Substitutions in a minibinder against an SMI1/KNR4 family protein

The target, an SMI1/KNR4 family protein from Bacillota: MDVAYIIDLLRKDDVTLTPGLSTQEITEVEDRYDIHFPPDLRELLMNVLPIGKSFIPWRDTSPQRMGVIWERLNWPLEGMIFDVEQNIFWPSEWGERPTDLQEAIDTCKREFLHVPKLIPIYGHRYIPEQPCEEGNPVFSVYQTDIIVYGESLQEYFKQEFGEKTYEQIDFEAVKTVRFWSDLCS

The starting minibinder, 66 residues long: MSRELNLLRIPVADENGKIQGVVTVDKGKYSSNISEIIHQHLKDGDGYLTLEEVIEILKKHPKKIF

In silico complex, binder last:
Amino acid sequence: MDVAYIIDLLRKDDVTLTPGLSTQEITEVEDRYDIHFPPDLRELLMNVLPIGKSFIPWRDTSPQRMGVIWERLNWPLEGMIFDVEQNIFWPSEWGERPTDLQEAIDTCKREFLHVPKLIPIYGHRYIPEQPCEEGNPVFSVYQTDIIVYGESLQEYFKQEFGEKTYEQIDFEAVKTVRFWSDLCS
Amino acid sequence: MSRELNLLRIPVADENGKIQGVVTVDKGKYSSNISEIIHQHLKDGDGYLTLEEVIEILKKHPKKIF
């Protein structure tokens, strides 16, 4: 991953950039939100912290900004529950769907604890926490309509902030991620 | 399952962000990239479209017939 190239894309798009997170700040964020940044996202965030409406305010510990971060972290689960309720969503790996709606929601919440966590990058774009390695795909998440939005973190930035189009995604280069890749359309 | 039915359920909000209802989209009636187009309009953390916005998106992206 070429961090300088990503920073150049962000500058050309007039994104406000702040200094990257220190090692101590990374540890504090990971402890606060019970997450673990993949190596490539960790490297990017240690070199630069972009700020703005759709960016994640990782450094900010105000109650308002912590609330925003928690809402973004919870978006995939809340969207999944919406589809359990409103779109008859039920993966076969969860077994037979209970007839009681609250029991179905509770099963969804329990099963969700065992899937790779999704770490927000920008808007509703997420990178999976697992496997904890470079080159995980970036997903765009809306309820259970999950789409690949980048083969890797760098390819994602080329697409979101550069000239790469969705049609230029090399889907054969996309790493398979447990659970989430099965939901991709 | 929703992905097997090719349906997307879109909550719609008024101009103040209050949820007004749900629109069901049969993705098979629209362009093959309709999900990507919808996801582009949902960049914000609170992620809701108005009914008018959903209708405008759908009108612009019918399924092409050759």
């Amino acid at each position: 991953m070429d961090v300088a190239y990503i920073i150049d894309l962000l500058r050309k798009d007039d994104v406000t950039l702040t200094p990257g997170l220190s090692t101590q700040e990374i540890t504090e964020v990971e402890d606060r939100y019970d997450i673990h940044f993949p190596p490539d996202l960790r490297e990017l965030l240690m070199n630069v912290l972009p700020i703005g409406k759709s960016f994640i305010p990782w450094r900010d510990t105000s109650p308002q900004r912590m609330g925003v971060i928690w809402e973004r972290l919870n978006w995939p689960l809340e969207g999944m529950i919406f589809d359990v309720e409103q779109n008859i969503f039920w993966p076969s790996e969860w077994g037979e769907r209970p007839t009681d709606l609250q029991e179905a929601i509770d099963t969804c919440k329990r099963e969700f604890l065992h899937v790779p966590k999704l770490i927000p990058i920008y808007g509703h774009r997420y990178i999976p926490e697992q496997p904890c390695e470079e080159g995980n795909p970036v997903f765009s998440v809306y309820q259970t309509d999950i789409i690949v939005y980048g083969e890797s973190l760098q390819e994602y930035f080329k697409q979101e902030f550069g000239e790469k189009t969705y049609e230029q995604i090399d889907f054969e280069a996309v790493k398979t991620v447990r659970f989430w890749s099965d939901l991709c359309s | 399952m929703s992905r097997e039915l090719n349906l997307l359920r879109i909550p719609v909000a008024d101009e103040n962000g209050k949820i007004q209802g749900v629109v069901t989209v049969d993705k098979g009636k629209y362009s093959s990239n309709i999900s990507e187009i919808i996801h582009q309009h949902l960049k914000d953390g609170d992620g809701y479209l108005t009914l008018e916005e959903v209708i405008e998106i759908l009108k612009k992206h019918p399924k092409k017939i050759f």

The site centered on target Tyr142, Asp145 and Ile147. The binder's first helix set His39 among them, while its first strand ran past target Phe82, Gln86 and Asn87. All structures and effects on binding described here came from computation rather than experiment.

The first variant put methionine in place of Arg3, phenylalanine in place of Leu5 and tryptophan in place of Glu36. Predicted affinity was essentially unchanged, so the starting design remained the running best. Trp36 kept glutamate's contacts with target Ile147 and Tyr166 and added Tyr149, but binder Lys27 lost its salt bridge to target Asp145, perhaps offsetting that gain.

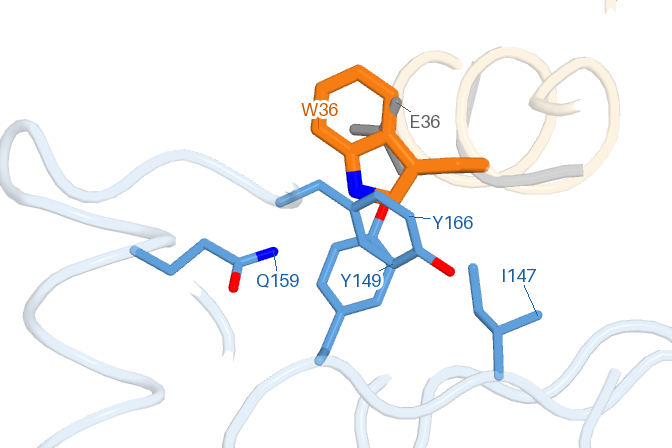
Tryptophan (orange) in place of Glu36 (gray), with target Ile147, Tyr149 and Tyr166 in blue. Throughout, dashed lines are the polar contacts of just the one model drawn; the text goes by what most predictions agree on, which may be fewer bonds.

With valine in place of Leu8, tyrosine in place of His39 and serine in place of Asp44, predicted affinity was lower. Leu8 had rested against target Tyr142, and His39 had hydrogen-bonded to target Ser140 and Asp145. Tyrosine may have been too long to reproduce those bonds, but the variant could not be placed reliably.

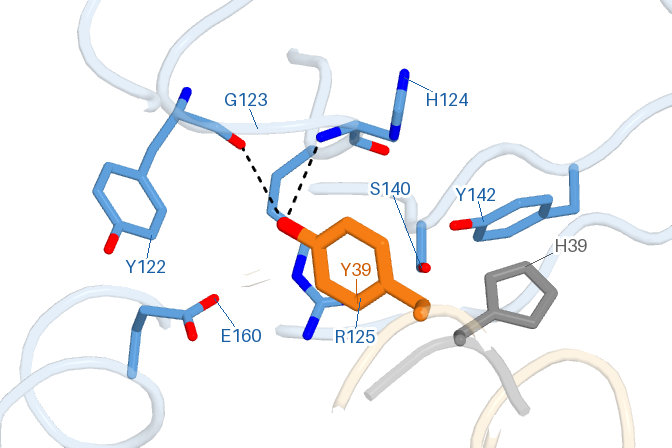
Tyrosine in place of His39, near target His124, Ser140 and Tyr142.

Isoleucine in place of both Ser2 and Arg9, with arginine in place of Gln40, gave lower predicted affinity. Arg9 had hydrogen-bonded to target Gln86, whereas the other two residues had only grazed the surface. Without a dependable model of the new complex, the cause stayed unclear.

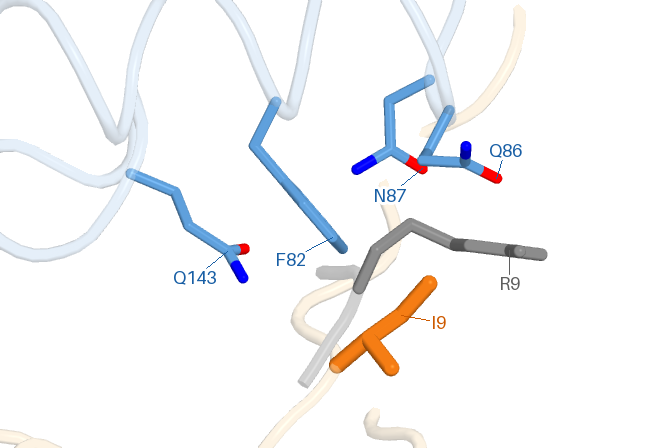
Isoleucine in place of Arg9, near target Phe82, Gln86 and Asn87.

Lysine in place of Leu5 gave higher predicted affinity and became the running best. Leucine had made no lasting contact, but lysine hydrogen-bonded to the backbone of target Asp182. Its long, amine-tipped side chain probably suited this polar partner at the interface's edge.

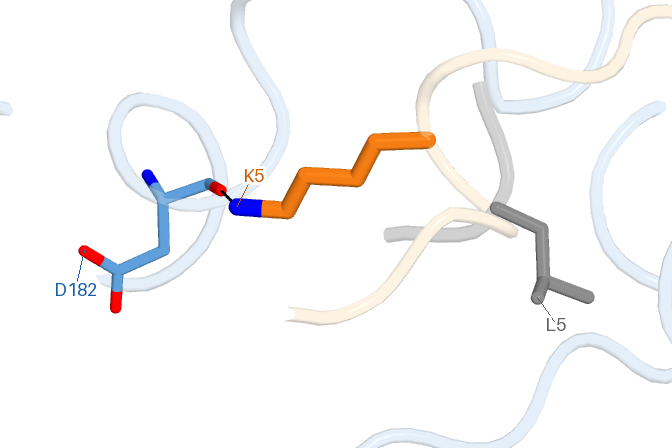
Lysine in place of Leu5 beside target Asp182, with the old binder laid onto the new pose.

Next came leucine in place of Lys27 and glutamine in place of His39, and predicted affinity was far lower. Leucine could not keep the salt bridge to target Asp145. Glutamine still touched target Tyr142 but lost histidine's hydrogen bonds to Ser140 and Asp145, and the binder shifted. Either substitution could have been responsible.

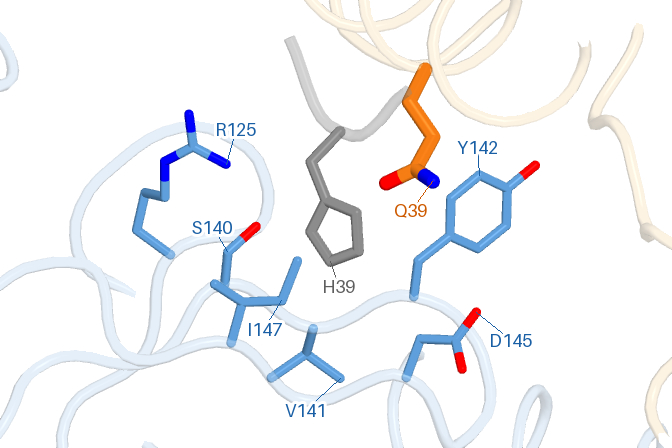
Glutamine in place of His39, near target Ser140, Tyr142 and Asp145.

With leucine in place of Arg9 and phenylalanine in place of Lys43, predicted affinity was higher, and both were carried forward. Leu9 gave up arginine's hydrogen bonds to target Gln86 but lay against Phe82, Gln86 and Asn87. Phe43 traded a salt bridge with target Glu160 for contact with Ser54, Tyr122 and Gly123. Exposed polar bonds compete with water, so burying nonpolar surface may have been worth more, though neither substitution was tested alone.

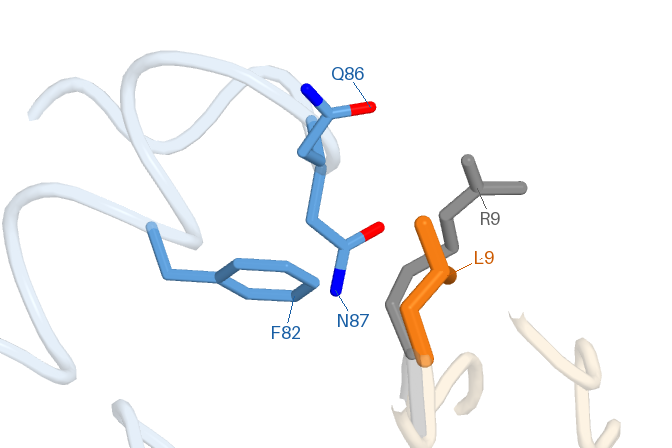
Leucine in place of Arg9, with target Phe82, Gln86 and Asn87.

Aspartate in place of both Ser32 and Glu36 lowered predicted affinity. Position 32 had no steady partner either way. The shorter Asp36 hydrogen-bonded to target Tyr149 but no longer reached Ile147, and binder Gln40 lost its hydrogen bond to target Arg125. Glutamate's extra reach may have mattered.

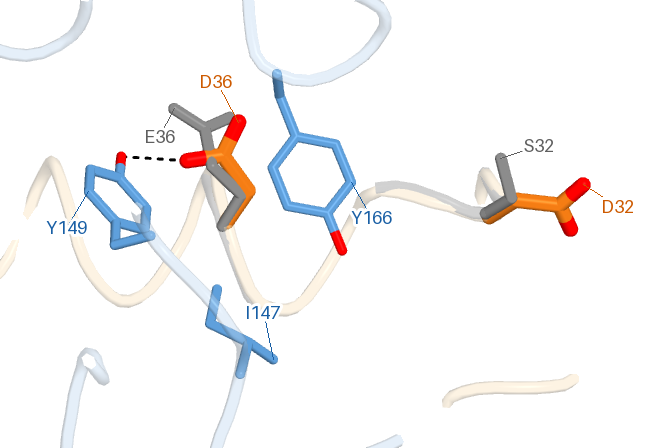
Aspartate in place of Glu36 and Ser32, with target Ile147, Tyr149 and Tyr166.

For isoleucine in place of Leu7 and histidine in place of Lys27, predicted affinity was far lower. Ile7 preserved the backbone hydrogen bond to target Asn87. Histidine, shorter than lysine and mostly uncharged, scarcely reached target Asp145, making the lost salt bridge the likelier cause.

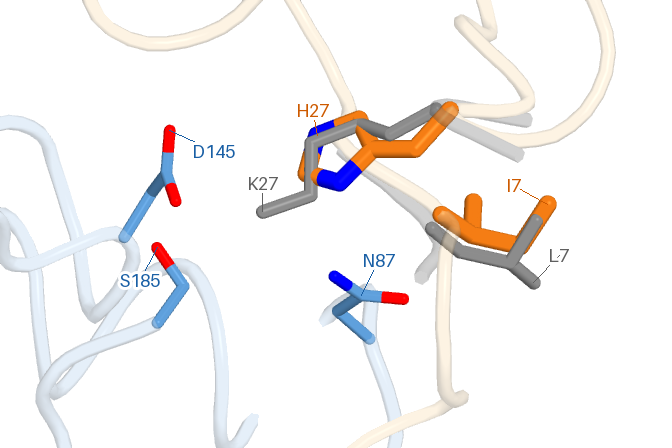
Histidine in place of Lys27 and isoleucine in place of Leu7, with target Asn87 and Asp145.

Alanine in place of His41 left predicted affinity about the same and was not kept. Neither side chain engaged the target steadily, suggesting that this helix position contributed little to the interface.

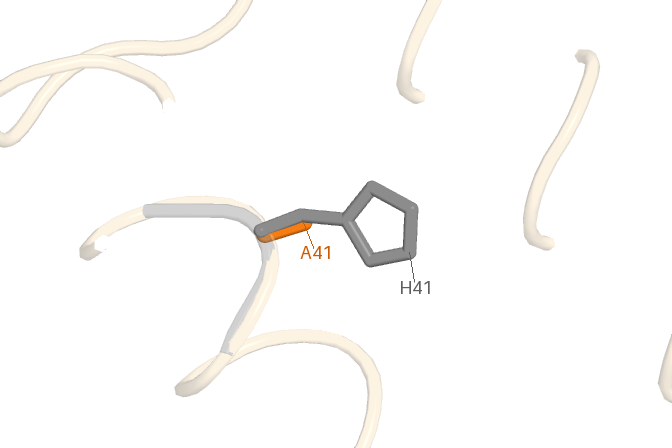
Alanine in place of His41, with no target residue close enough to draw.

Methionine in place of Lys27 made predicted affinity far lower. Methionine has a similar length but no charge, and the salt bridge to target Asp145 vanished. Binder Asn33 also lost hold of target Tyr166 and Glu167. This lone substitution was the clearest evidence that lysine's charge mattered.

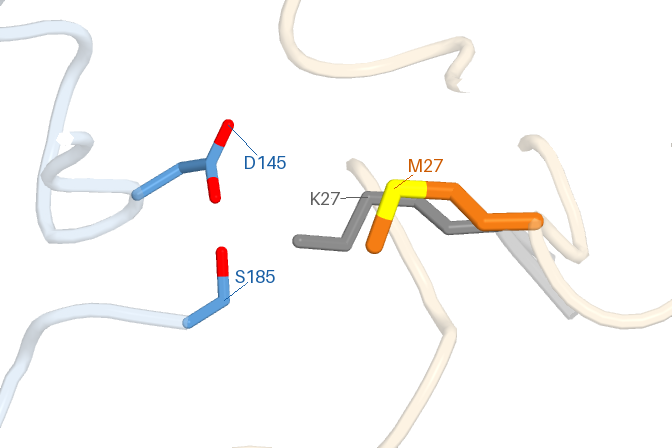
Methionine in place of Lys27, near target Asp145 and Ser185.

Another variant combined isoleucine in place of Leu7, asparagine in place of Leu42 and glycine in place of Asp44. Its predicted affinity was far lower. Asn42 stayed against target Tyr142 and added a hydrogen bond to His124, but Ile7 lost the backbone bond to target Asn87, and binder Asn33 lost its contacts. A polar group beside the aromatic ring, or a loop loosened by glycine, could have contributed.

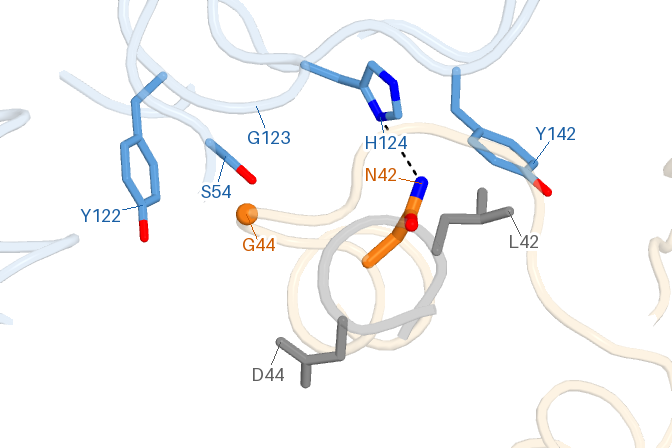
Asparagine in place of Leu42 and glycine in place of Asp44, with target Ser54, His124 and Tyr142.

With tryptophan in place of Leu9, isoleucine in place of Glu36 and phenylalanine in place of Leu42, predicted affinity was far lower. The old residues had fitted against target Phe82, Ile147 and Tyr142, respectively. The larger rings may have crowded the interface, but no trustworthy structure emerged to show it.

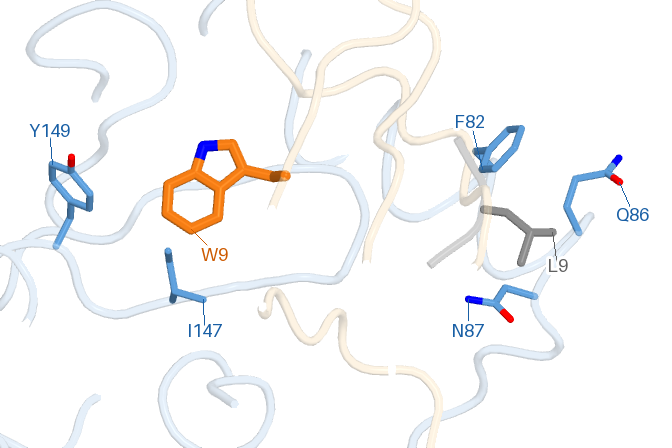
Tryptophan in place of Leu9, laid onto the earlier design's pose near target Phe82, Gln86 and Asn87.

Isoleucine in place of Ser2, phenylalanine in place of Lys5 and tryptophan in place of His39 gave far lower predicted affinity. Ser2 and Lys5 only brushed the target in the running best, whereas His39 was nestled among target Ser140, Val141, Tyr142, Asp145 and Ile147. Tryptophan plausibly overfilled that space, although the variant's position remained uncertain.

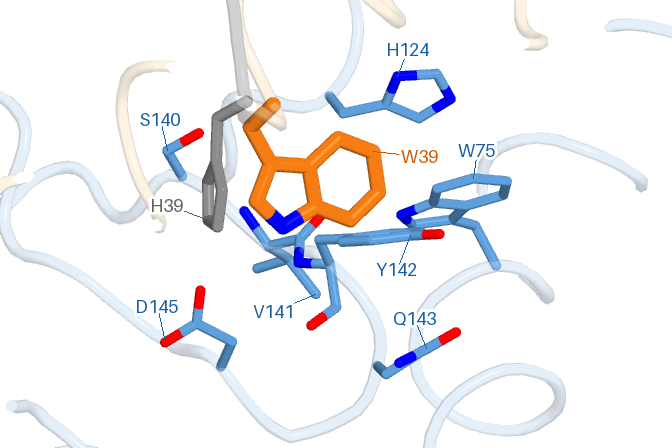
Tryptophan in place of His39, laid onto the earlier design's pose near target Ser140, Tyr142 and Asp145.

Isoleucine in place of Leu8 and aspartate in place of Glu36 lowered predicted affinity. Ile8 kept leucine's contacts with target Tyr142 and Asp145. Asp36 again lost target Ile147, and this time sat near target Glu167, where like charges may have repelled.

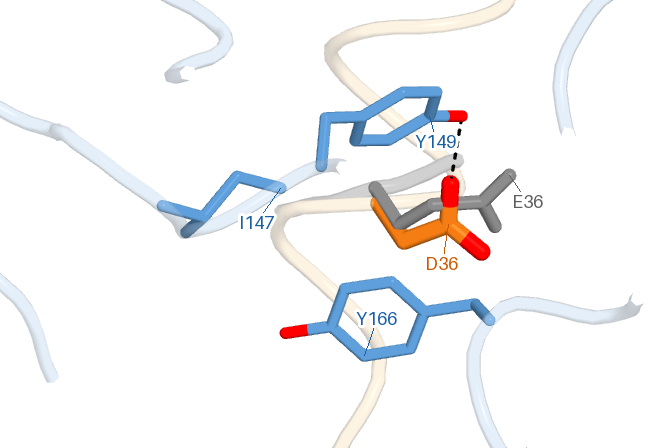
Aspartate in place of Glu36, with target Ile147, Tyr149 and Tyr166.

With glutamate in place of Leu8, predicted affinity was far lower. Leucine had lain against target Tyr142 and Asp145. No reliable arrangement was found for the variant, but swapping a nonpolar contact for a negative charge beside Asp145 would be expected to cause repulsion.

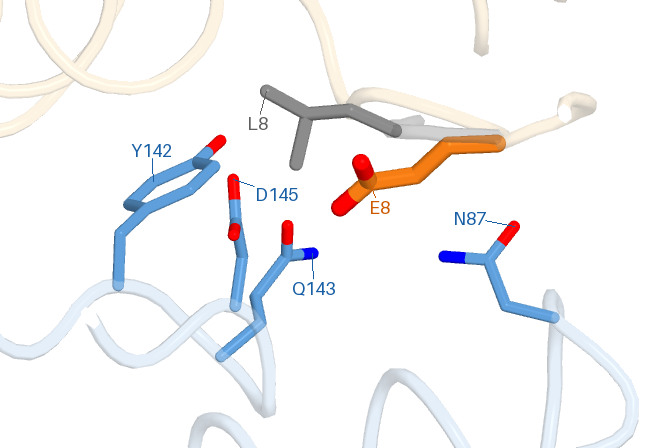
Glutamate in place of Leu8, near target Tyr142, Gln143 and Asp145.

Methionine in place of Ile10, lysine in place of Glu36 and leucine in place of Asp46 yielded lower predicted affinity. Met10 gained firmer contact with target Tyr142, and Lys36 formed a salt bridge with target Glu167. However, Lys36 left target Ile147 and Tyr149, and Leu46 forfeited a salt bridge to target Lys53. The losses apparently outweighed the gains.

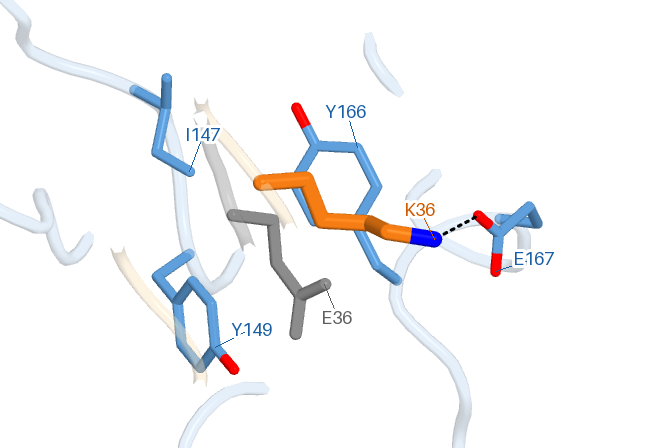
Lysine in place of Glu36, with target Ile147, Tyr149, Tyr166 and Glu167.

With isoleucine in place of Leu7, valine in place of Leu42 and lysine in place of Tyr48, predicted affinity was higher, giving a new running best. Ile7 kept the backbone bond to target Asn87, and position 48 still lacked a steady partner. Val42 stayed against target Tyr142, while its backbone and that of binder Phe43 gained hydrogen bonds to target His124. The smaller valine may have let the loop settle closer, but its effect was not isolated.

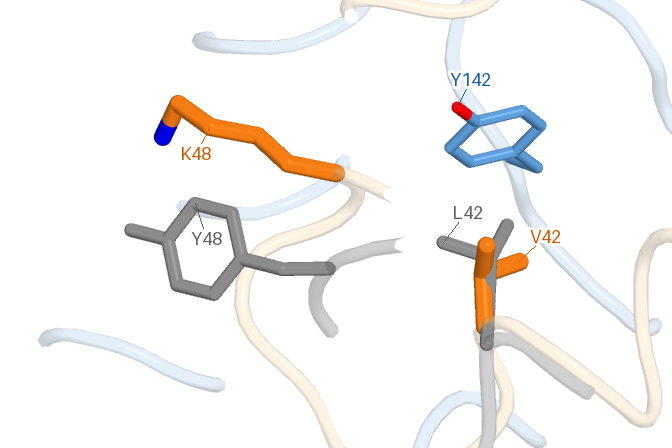
Valine in place of Leu42 and lysine in place of Tyr48, with target Tyr142.

That variant was the best overall, with far higher predicted affinity than the starting design. It had accumulated Lys5, Ile7, Leu9, Val42, Phe43 and Lys48.

Its sequence: MSREKNILLIPVADENGKIQGVVTVDKGKYSSNISEIIHQHVFDGDGKLTLEEVIEILKKHPKKIF

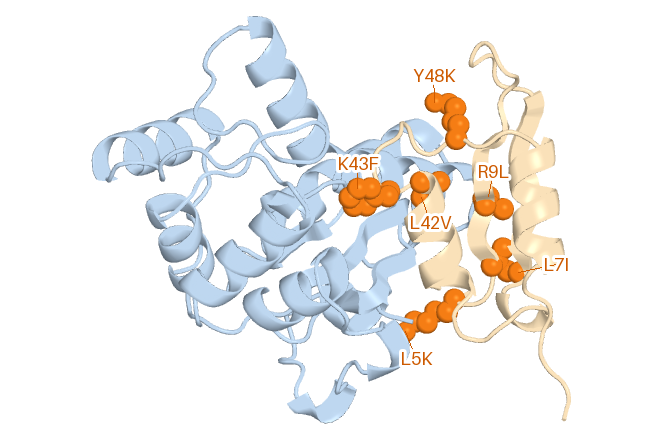
The whole final complex, with the target pale blue, the binder pale orange and side chains that differ from the start as orange spheres.

Against this target, the predictions favored a binder organized around target Asp145 and Tyr142. On the binder, that meant a positive lysine at position 27, a compact, hydrogen-bonding histidine at 39 and a nonpolar leucine at 8. Around this core, they favored leucine at 9 against target Phe82, a small nonpolar residue at 42 against target Tyr142, phenylalanine at 43 beside target Tyr122, and lysine at 5 reaching the backbone of target Asp182. Binder position 36 fared best with side chains that reached target Ile147, as glutamate and tryptophan did.

The predictions argued most clearly against removing the charge from binder Lys27 or placing an acid at position 8. Less certainly, because those substitutions came in groups, they also disfavored replacing His39, shortening Glu36 and putting bulky rings at positions 9 and 42.